# Mutating a nanobody against a desulfoferrodoxin domain protein

The target was a bacterial desulfoferrodoxin ferrous iron-binding domain-containing protein: MSDRREFLKISLAAAAGMAAAHVLPASAESAALPDGIVYSAEKPGKWSEKVKSHAPVATVNGNKVSVKTEHGMSEEHYIVRHTLVSKTGEVLGEKTFHPSDKEAVSVFEIPAGHTALFATSFCNKHDFWVTAFTI

The starting nanobody, numbered sequentially along its chain, was: QVQLQESGGGLVQAGGSLRLSCAASGNTSSINWTGWYRQAPGKEREFVAGIAGGTLLYADSVKGRFTISRDNAKNTVYLQMNSLKPEDTAVYYCAASYGNDEDFYWGQGTQVTVSS

This is the structural model for those sequences.
Amino acid sequence: MSDRREFLKISLAAAAGMAAAHVLPASAESAALPDGIVYSAEKPGKWSEKVKSHAPVATVNGNKVSVKTEHGMSEEHYIVRHTLVSKTGEVLGEKTFHPSDKEAVSVFEIPAGHTALFATSFCNKHDFWVTAFTI
Amino acid sequence: QVQLQESGGGLVQAGGSLRLSCAASGNTSSINWTGWYRQAPGKEREFVAGIAGGTLLYADSVKGRFTISRDNAKNTVYLQMNSLKPEDTAVYYCAASYGNDEDFYWGQGTQVTVSS
């Protein structure tokens, strides 16, 4: 899951009968994140041809979810980590992979009370991916 | 090896519908991804929709208007395109892959032209 934070905009105007102050954003998280930080099938940006191999696929079975990224694993190019994240940004599970792992698959428990969750997948060459899914 | 054949493209007025087909032949039993991509003149090829097992994925630009589906008996994947806009004008490509392969087998493409 990625939370959008609004940038604070600060504008200073010299007053000759006018005073206007706008707070300029001090951080990237006060407004929508710029493109190129978080990727998804919905917004794959420059990685449009990598959706299959990088957008994690979540399969819900009862109170568990299997998260798979259909990606090869090698020392040079692999899926580093999965997380399962709630609508409020709480990390509910994580698995960190080693390049020698055969596949990027994780199984997480789903706590009661959720209707939607987010699976994340981080590739060491093709950035951070998120897939939203319903329970 | 798998071969992909697209069909169903053509000229349609804005607001109209088209259904694209992607028929697969050859070694089809190990395909675990089929997707639709499109390339407008002067632009890079972009993801439209994909189907992996029972999971359906859509780009935001088409979500709610396009539906991907599969007929396993015919080894055919469809893209139902509704509420078409001039911005949907492109060559549409079908792509398939196996397992953890990062490379695709591509079809030849089918032209979709949406007139205003």
């Amino acid at each position: 899951m990625s939370d959008r934070r609004e940038f604070l905009k600060i504008s200073l105007a010299a007053a000759a009968g006018m005073a206007a102050a706008h707070v300029l954003p001090a951080s990237a998280e006060s407004a929508a994140l710029p493109d190129g930080i978080v990727y998804s099938a919905e917004k794959p940006g420059k990685w449009s041809e990598k959706v299959k191999s990088h957008a994690p696929v979540a399969t819900v079975n009862g109170n568990k979810v299997s998260v798979k990224t259909e990606h090869g694993m090698s020392e040079e190019h692999y899926i580093v980590r999965h997380t399962l994240v709630s609508k409020t940004g709480e990390v509910l599970g994580e698995k960190t992979f080693h390049p020698s792992d055969k596949e990027a698959v994780s199984v997480f428990e789903i706590p009661a009370g959720h209707t939607a969750l987010f699976a994340t997948s981080f590739c060491n060459k093709h950035d951070f991916w998120v897939t939203a899914f319903t329970i | 090896q798998v071969q992909l054949q697209e069909s169903g493209g053509g000229l349609v007025q804005a607001g109209g519908s088209l259904r694209l087909s992607c028929a697969a032949s050859g070694n089809t039993s190990s395909i675990n991804w089929t997707g639709w991509y499109r390339q407008a003149p002067g632009k890079e090829r972009e993801f439209v929709a994909g189907i992996a097992g029972g999971t359906l994925l859509y780009a935001d630009s088409v979500k709610g208007r396009f539906t991907i589906s599969r007929d396993n008996a015919k080894n055919t994947v469809y893209l139902q395109m509704n509420s078409l806009k001039p911005e949907d004008t492109a060559v549409y490509y079908c792509a398939a892959s196996y397992g953890n392969d990062e490379d695709f087998y591509w079809g030849q493409g089918t032209q979709v032209t949406v007139s205003s």

All structures and changes in binding were computed, not measured.

## S97G/E102D

The first candidate changed two residues in the binder's CDR3 loop. Ser97 had hydrogen-bonded to target Lys52, while Glu102 had rested on target Ser53 and hydrogen-bonded to His71. The pair was predicted to strengthen binding and became the parent, the design on which further mutations were made.

Gly97 hardly reached Lys52, but Asp102 lay against target Lys50 and Ser53, bonding to the serine's side chain and backbone. Binder Asn100 moved its hydrogen bond from target His71 to Gly72, and binder Tyr37 met target Glu49. The loop may have settled more comfortably, though neither mutation could be credited alone.

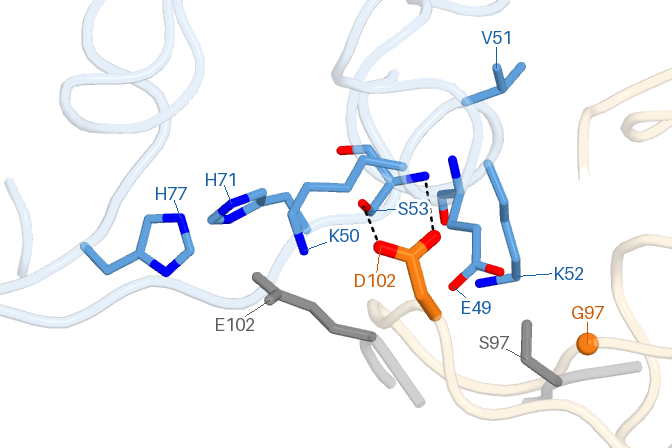
S97G/E102D, with old side chains gray, new ones orange and target residues, including Lys50, Lys52, Ser53 and His71, blue. Throughout, dashed lines are the polar contacts of just the one model drawn; some don't hold up in repeat predictions, and the text doesn't count them.

## W33D

In CDR1, binder Trp33 had leaned on target Lys52. Aspartate there was predicted to weaken binding greatly, and no reliable complex emerged. The broad ring probably covered the lysine's hydrocarbon stem, a job that an opposite charge could not do.

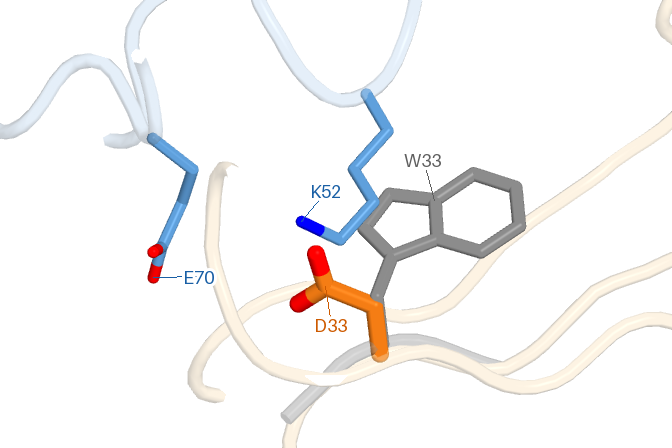
W33D laid onto the parent's pose, beside target Lys52 and Glu70.

## D102Q

Glutamine replaced binder Asp102, the CDR3 partner of target Lys50 and Ser53. Predicted binding weakened sharply. The binder could not be placed with confidence, so it was unclear whether added length, lost charge or their combination mattered.

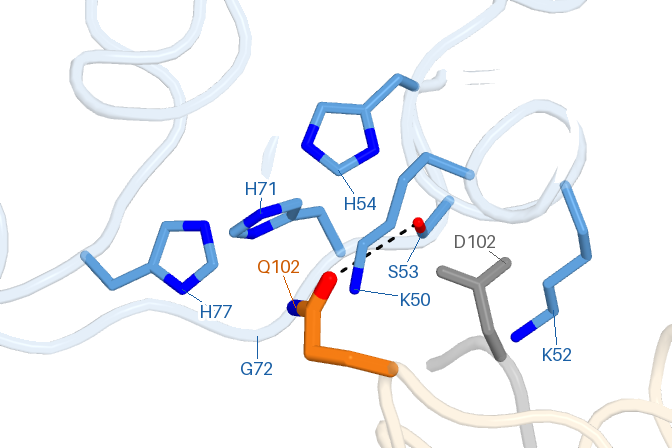
D102Q near target Lys50, Ser53 and His71.

## D102T

The same aspartate, with its hydrogen bonds to target Ser53, next became threonine. This was predicted to weaken binding greatly, and the modelled arrangement was uncertain. A side chain branching so near the backbone may have fitted the loop poorly.

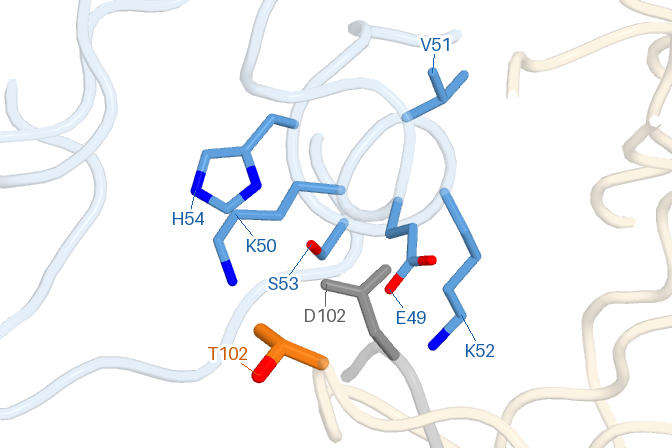
D102T near target Lys50 and Ser53.

## Y98E

Binder Tyr98, in CDR3, had only grazed target Lys52. Changing it to glutamate was predicted to strengthen binding by a wide margin, and this candidate became the parent.

Glu98 made a backbone hydrogen bond with Lys52. Elsewhere, binder Trp33, Thr55 and Trp106 gained contact with target Val51, Val57 and Glu49, respectively. Trading a bulky ring for an acid near the lysine may have let the whole binder sit closer, although no new salt bridge appeared.

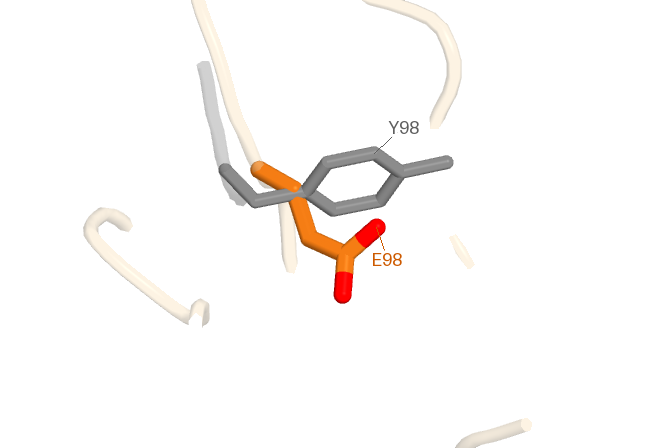
Y98E, with no target residue near enough to be drawn.

## W33Y

Tyrosine took the place of binder Trp33, which now lay against target Val51 and Lys52. The prediction was for much weaker binding. Tyr33 kept Lys52 but lost Val51, and binder Glu98 lost its bond to the lysine. A smaller ring with a polar tip apparently made a poor substitute for the indole.

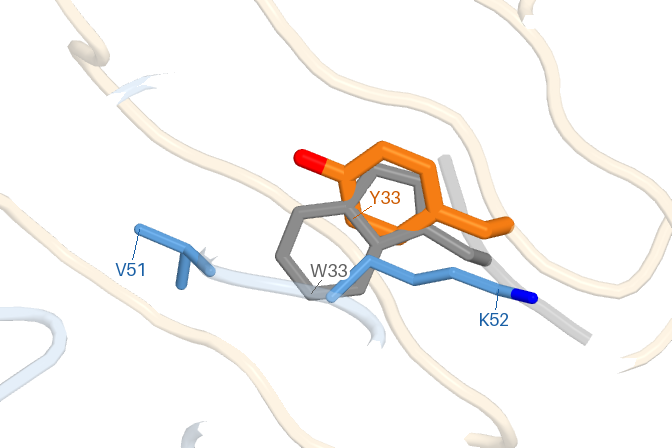
W33Y beside target Val51 and Lys52.

## A52L

In CDR2, binder Ala52 had just brushed target Val57. Leucine was predicted to strengthen binding, and it was carried forward into the parent.

Leu52 itself only skimmed target Lys52 and Val57. Binder Phe47 gained target Pro44, while binder Trp33 lost target Val51 and binder Asp102 lost its bond to the target's Ser53 backbone. The larger hydrophobic side chain may have adjusted the fit, but these contacts did not clearly explain the gain.

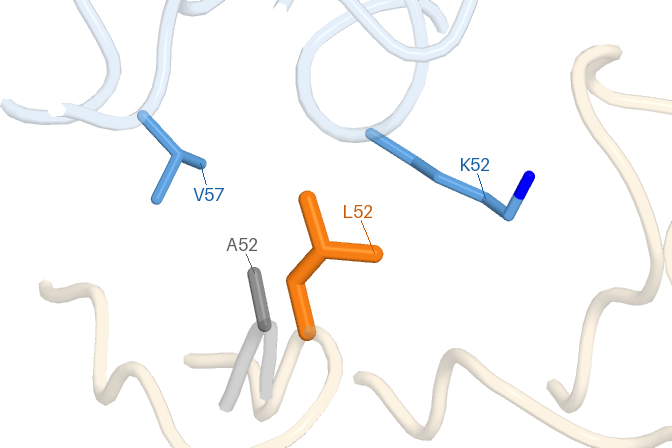
A52L near target Lys52 and Val57.

## D101Q

Binder Asp101, in CDR3, had made a backbone hydrogen bond with target Lys52. Glutamine left predicted binding about the same, so the parent stayed. The bond survived, and binder Leu52 closed against the lysine. An interaction made through the backbone probably had little need of the acidic side chain.

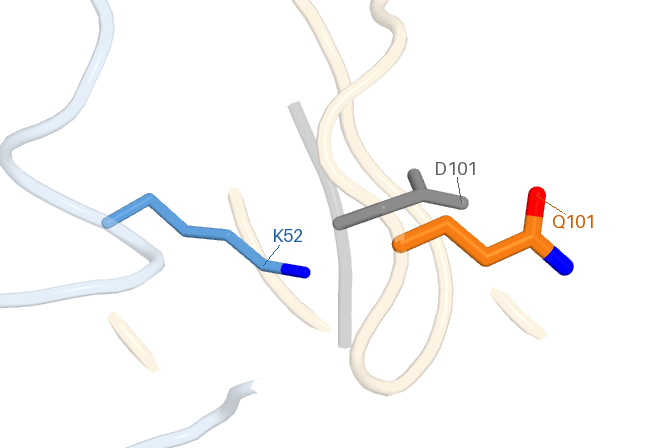
D101Q beside target Lys52.

## D101P/D102P

Prolines replaced binder Asp101, bonded to target Lys52, and binder Asp102, which touched target Lys50 and bonded to Ser53. Together they were predicted to weaken binding. Neither proline held a stable contact, and neighbouring Asn100 came away from target Glu70, His71 and Gly72. Proline restricts the backbone and lacks an amide hydrogen, so the pair probably reshaped the loop.

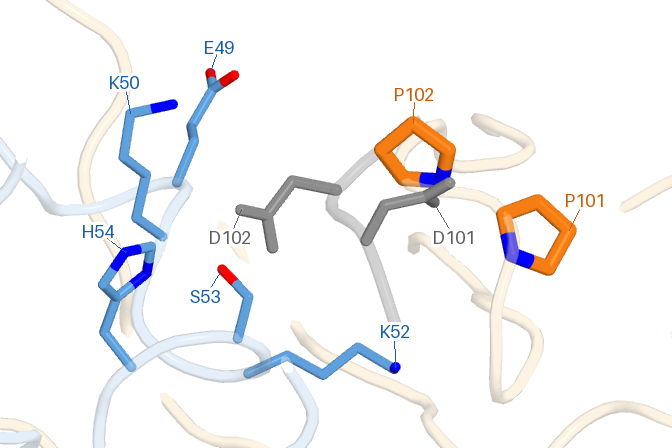
D101P/D102P near target Lys50, Lys52 and Ser53.

## D102E/F104L

This CDR3 candidate lengthened Asp102, beside target Lys50 and Ser53, and removed the ring of binder Phe104, which had rested on target Lys52. Predicted binding was essentially unchanged, and neither mutation was kept.

Glu102 formed a salt bridge with Lys50, whereas Leu104 left Lys52 and only brushed target Glu49. Binder Tyr37 lost Glu49, and binder Asn100 gained a bond to the target's His71 backbone. Gains and losses may have cancelled.

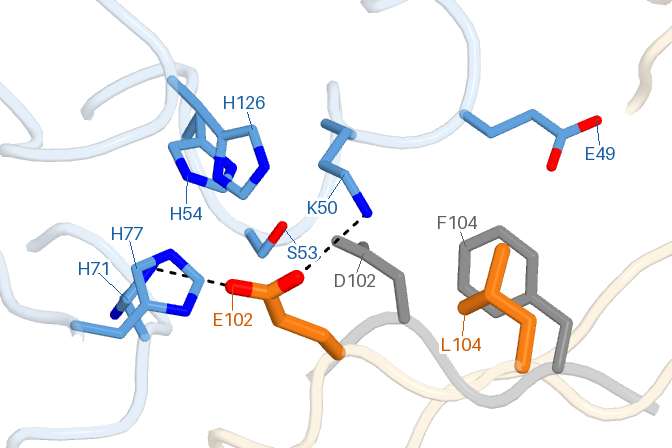
D102E/F104L near target Glu49, Lys50 and Ser53.

## A59M

Binder Ala59, in CDR2, had sat at the fringe of target Ala41 and Glu42. Methionine made no appreciable difference to predicted binding and was not adopted. It touched the same pair just as faintly, suggesting that its extra length found nothing to fill.

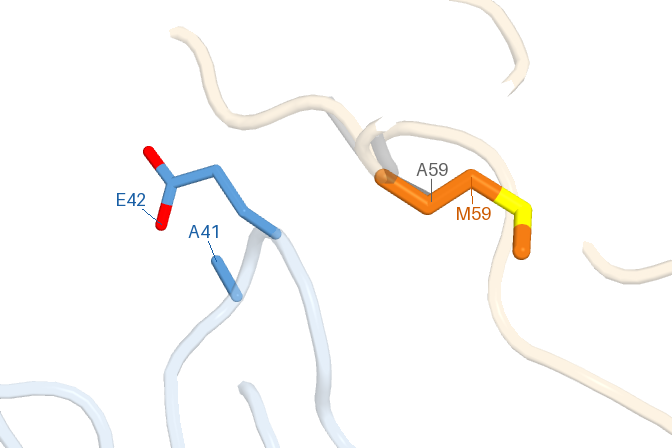
A59M near target Ala41 and Glu42.

## N100Y

In CDR3, Asn100 had lain against target Glu70 and His71, with a bond between its backbone and that of target Gly72. With tyrosine, binding was predicted to stay about level, and the parent was retained. Tyr100 contacted all three and hydrogen-bonded to target Glu103. That gain may have been offset by losing the Gly72 bond and the one from binder Glu98 to target Lys52.

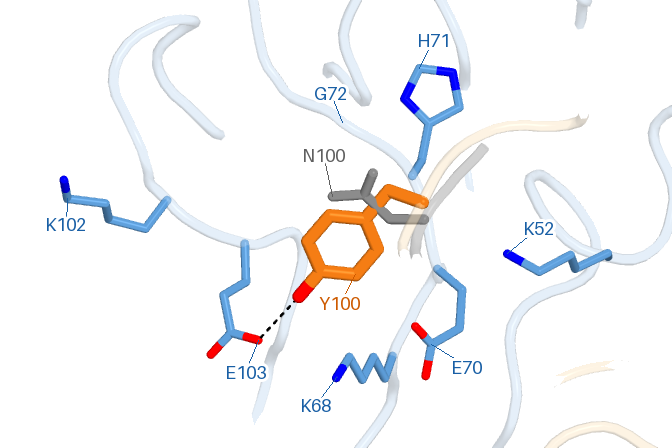
N100Y among target Glu70, His71, Gly72 and Glu103.

## W33F

Binder Trp33, still resting on target Lys52, became phenylalanine. This mutation was predicted to weaken binding. Phe33 kept the lysine contact and binder Leu52 joined it, while binder Tyr37 gained target Ser48 and binder Phe47 lost target Pro44. An aromatic ring alone seemed insufficient, pointing to tryptophan's size or shape.

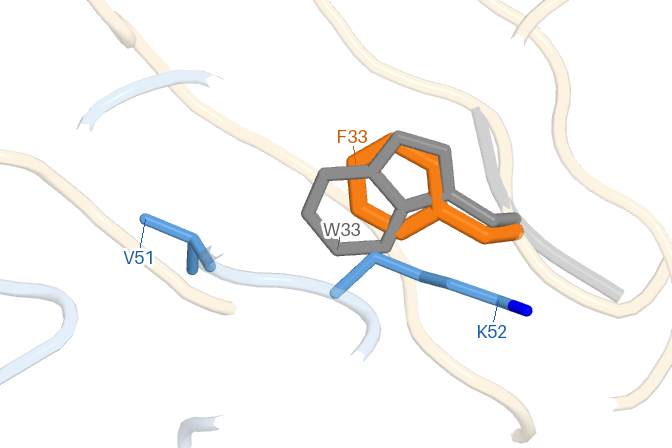
W33F beside target Val51 and Lys52.

## W33D/F104Y

Two binder rings that had flanked target Lys52 changed together, Trp33 to aspartate and Phe104 to tyrosine. Binding was predicted to weaken severely, and no dependable structure resulted. W33D had done similar damage alone in an earlier parent, so little could be learned about Tyr104.

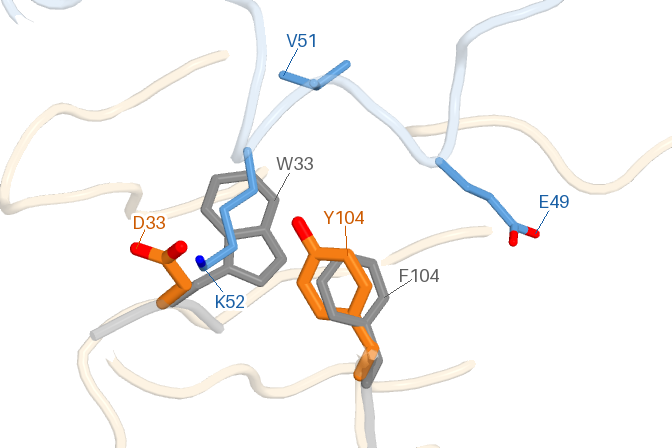
W33D/F104Y laid onto the parent's pose, near target Glu49, Val51 and Lys52.

## Y58R/D102E

Arginine replaced CDR2 Tyr58, which had scarcely reached target Ala41 and Glu42, and glutamate replaced binder Asp102, beside target Lys50 and Ser53. Predicted binding held roughly steady, leaving the parent in place.

Arg58 remained peripheral. Glu102 made a salt bridge to Lys50 and a hydrogen bond to target His71. Perhaps balancing these, binder Lys63 lost its salt bridge to Glu42, and binder Asn100 lost its bond to target Gly72.

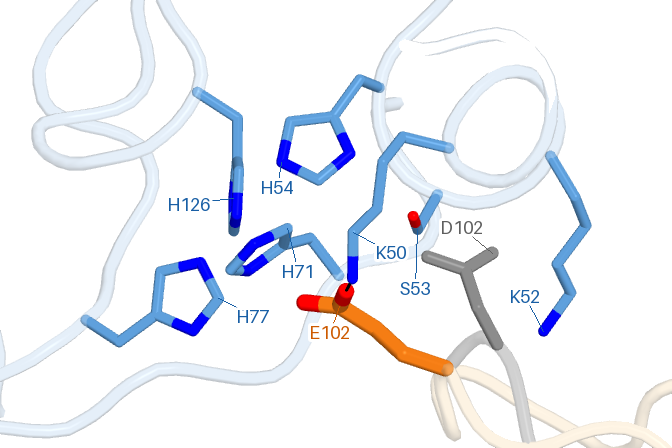
D102E near target Lys50, Ser53 and His71.

## D102N

Binder Asp102, touching target Lys50 and bonded to Ser53, became its neutral counterpart, asparagine. Binding was predicted to be much the same, and aspartate stayed. Asn102 kept a Ser53 bond and added one to the target's Glu49 backbone, while binder Leu52 met target Lys52. In this parent, charge seemed dispensable when aspartate's shape was preserved.

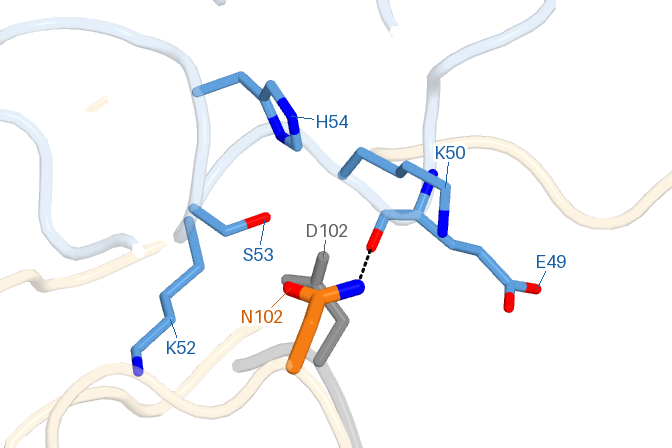
D102N near target Glu49, Lys50 and Ser53.

## L57A

In CDR2, Leu57 had nestled against target Ala41. Trimming it to alanine was predicted to weaken binding greatly. Ala57 hardly reached Ala41, and no other contact changed, which suggested that this small hydrophobic contact carried considerable weight.

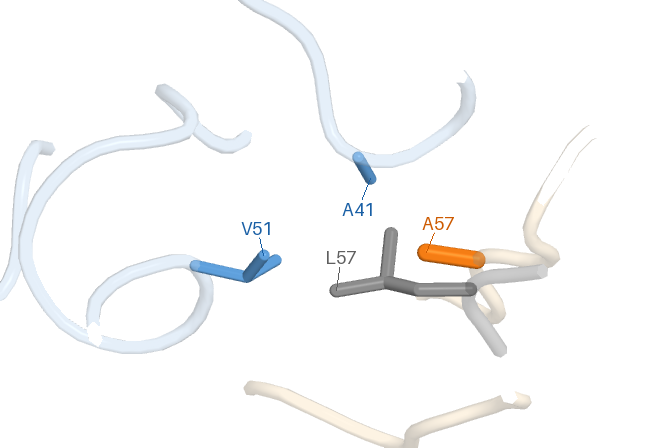
L57A near target Ala41 and Val51.

## G97P/D101S

Proline replaced CDR3 Gly97, which had lightly touched target Lys52, and serine replaced binder Asp101, which had a backbone bond to that lysine. A large weakening of binding was predicted, with no trustworthy placement of the binder. Proline may have blocked a loop shape that glycine allowed, but the two mutations were not tested separately.

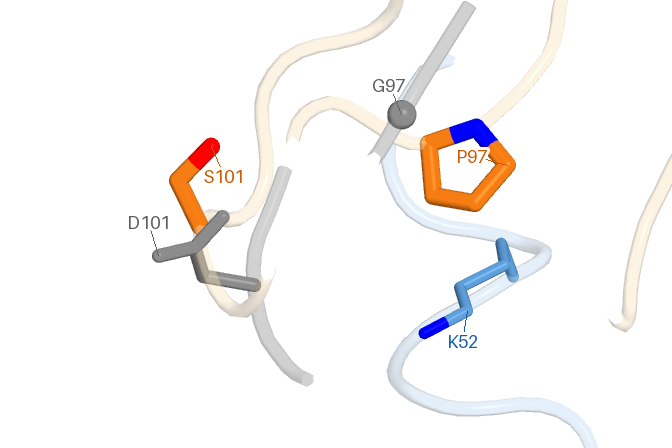
G97P/D101S beside target Lys52.

## A52L/S97G/Y98E/E102D

The best design overall carried these four mutations. It was predicted to bind far more strongly than the starting nanobody, through a confidently modelled interface.

Its sequence was: QVQLQESGGGLVQAGGSLRLSCAASGNTSSINWTGWYRQAPGKEREFVAGILGGTLLYADSVKGRFTISRDNAKNTVYLQMNSLKPEDTAVYYCAAGEGNDDDFYWGQGTQVTVSS

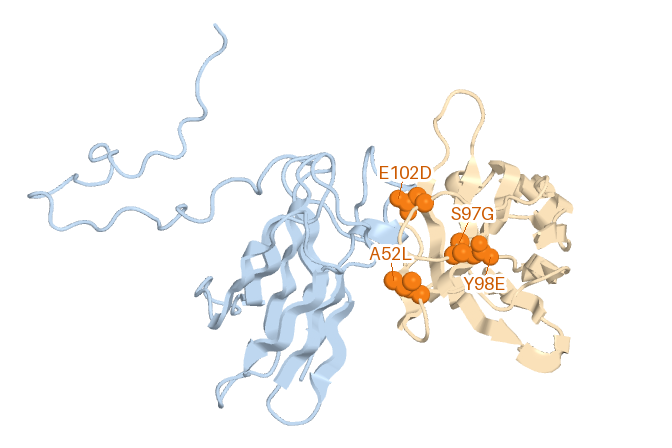
The whole final complex, with the target pale blue, the binder pale orange and side chains that differ from the start as orange spheres.

The predictions favored a binder that surrounded target Lys52, with the rings of Trp33 and Phe104 against it and backbone hydrogen bonds from CDR3 residues 98, 99 and 101. Binder position 33 needed tryptophan among the residues tried, and position 98 did much better with glutamate than tyrosine. Beside target Lys50 and Ser53, binder position 102 suited aspartate or asparagine, with glutamate comparable in later paired mutations.

Outside CDR3, the predictions favored leucine at binder positions 52 and 57. Framework Phe47 covered target Ala41, Pro44, Ser48 and Val51, while binder Arg45 and Lys63 paired with target Glu49 and Glu42, although these framework residues were never varied.

The changes to avoid were shrinking binder Trp33 or Leu57, placing glutamine or threonine at 102 and, probably, putting proline into CDR3. Larger side chains at binder positions 59, 100 and 101 were tolerated but brought no predicted gain.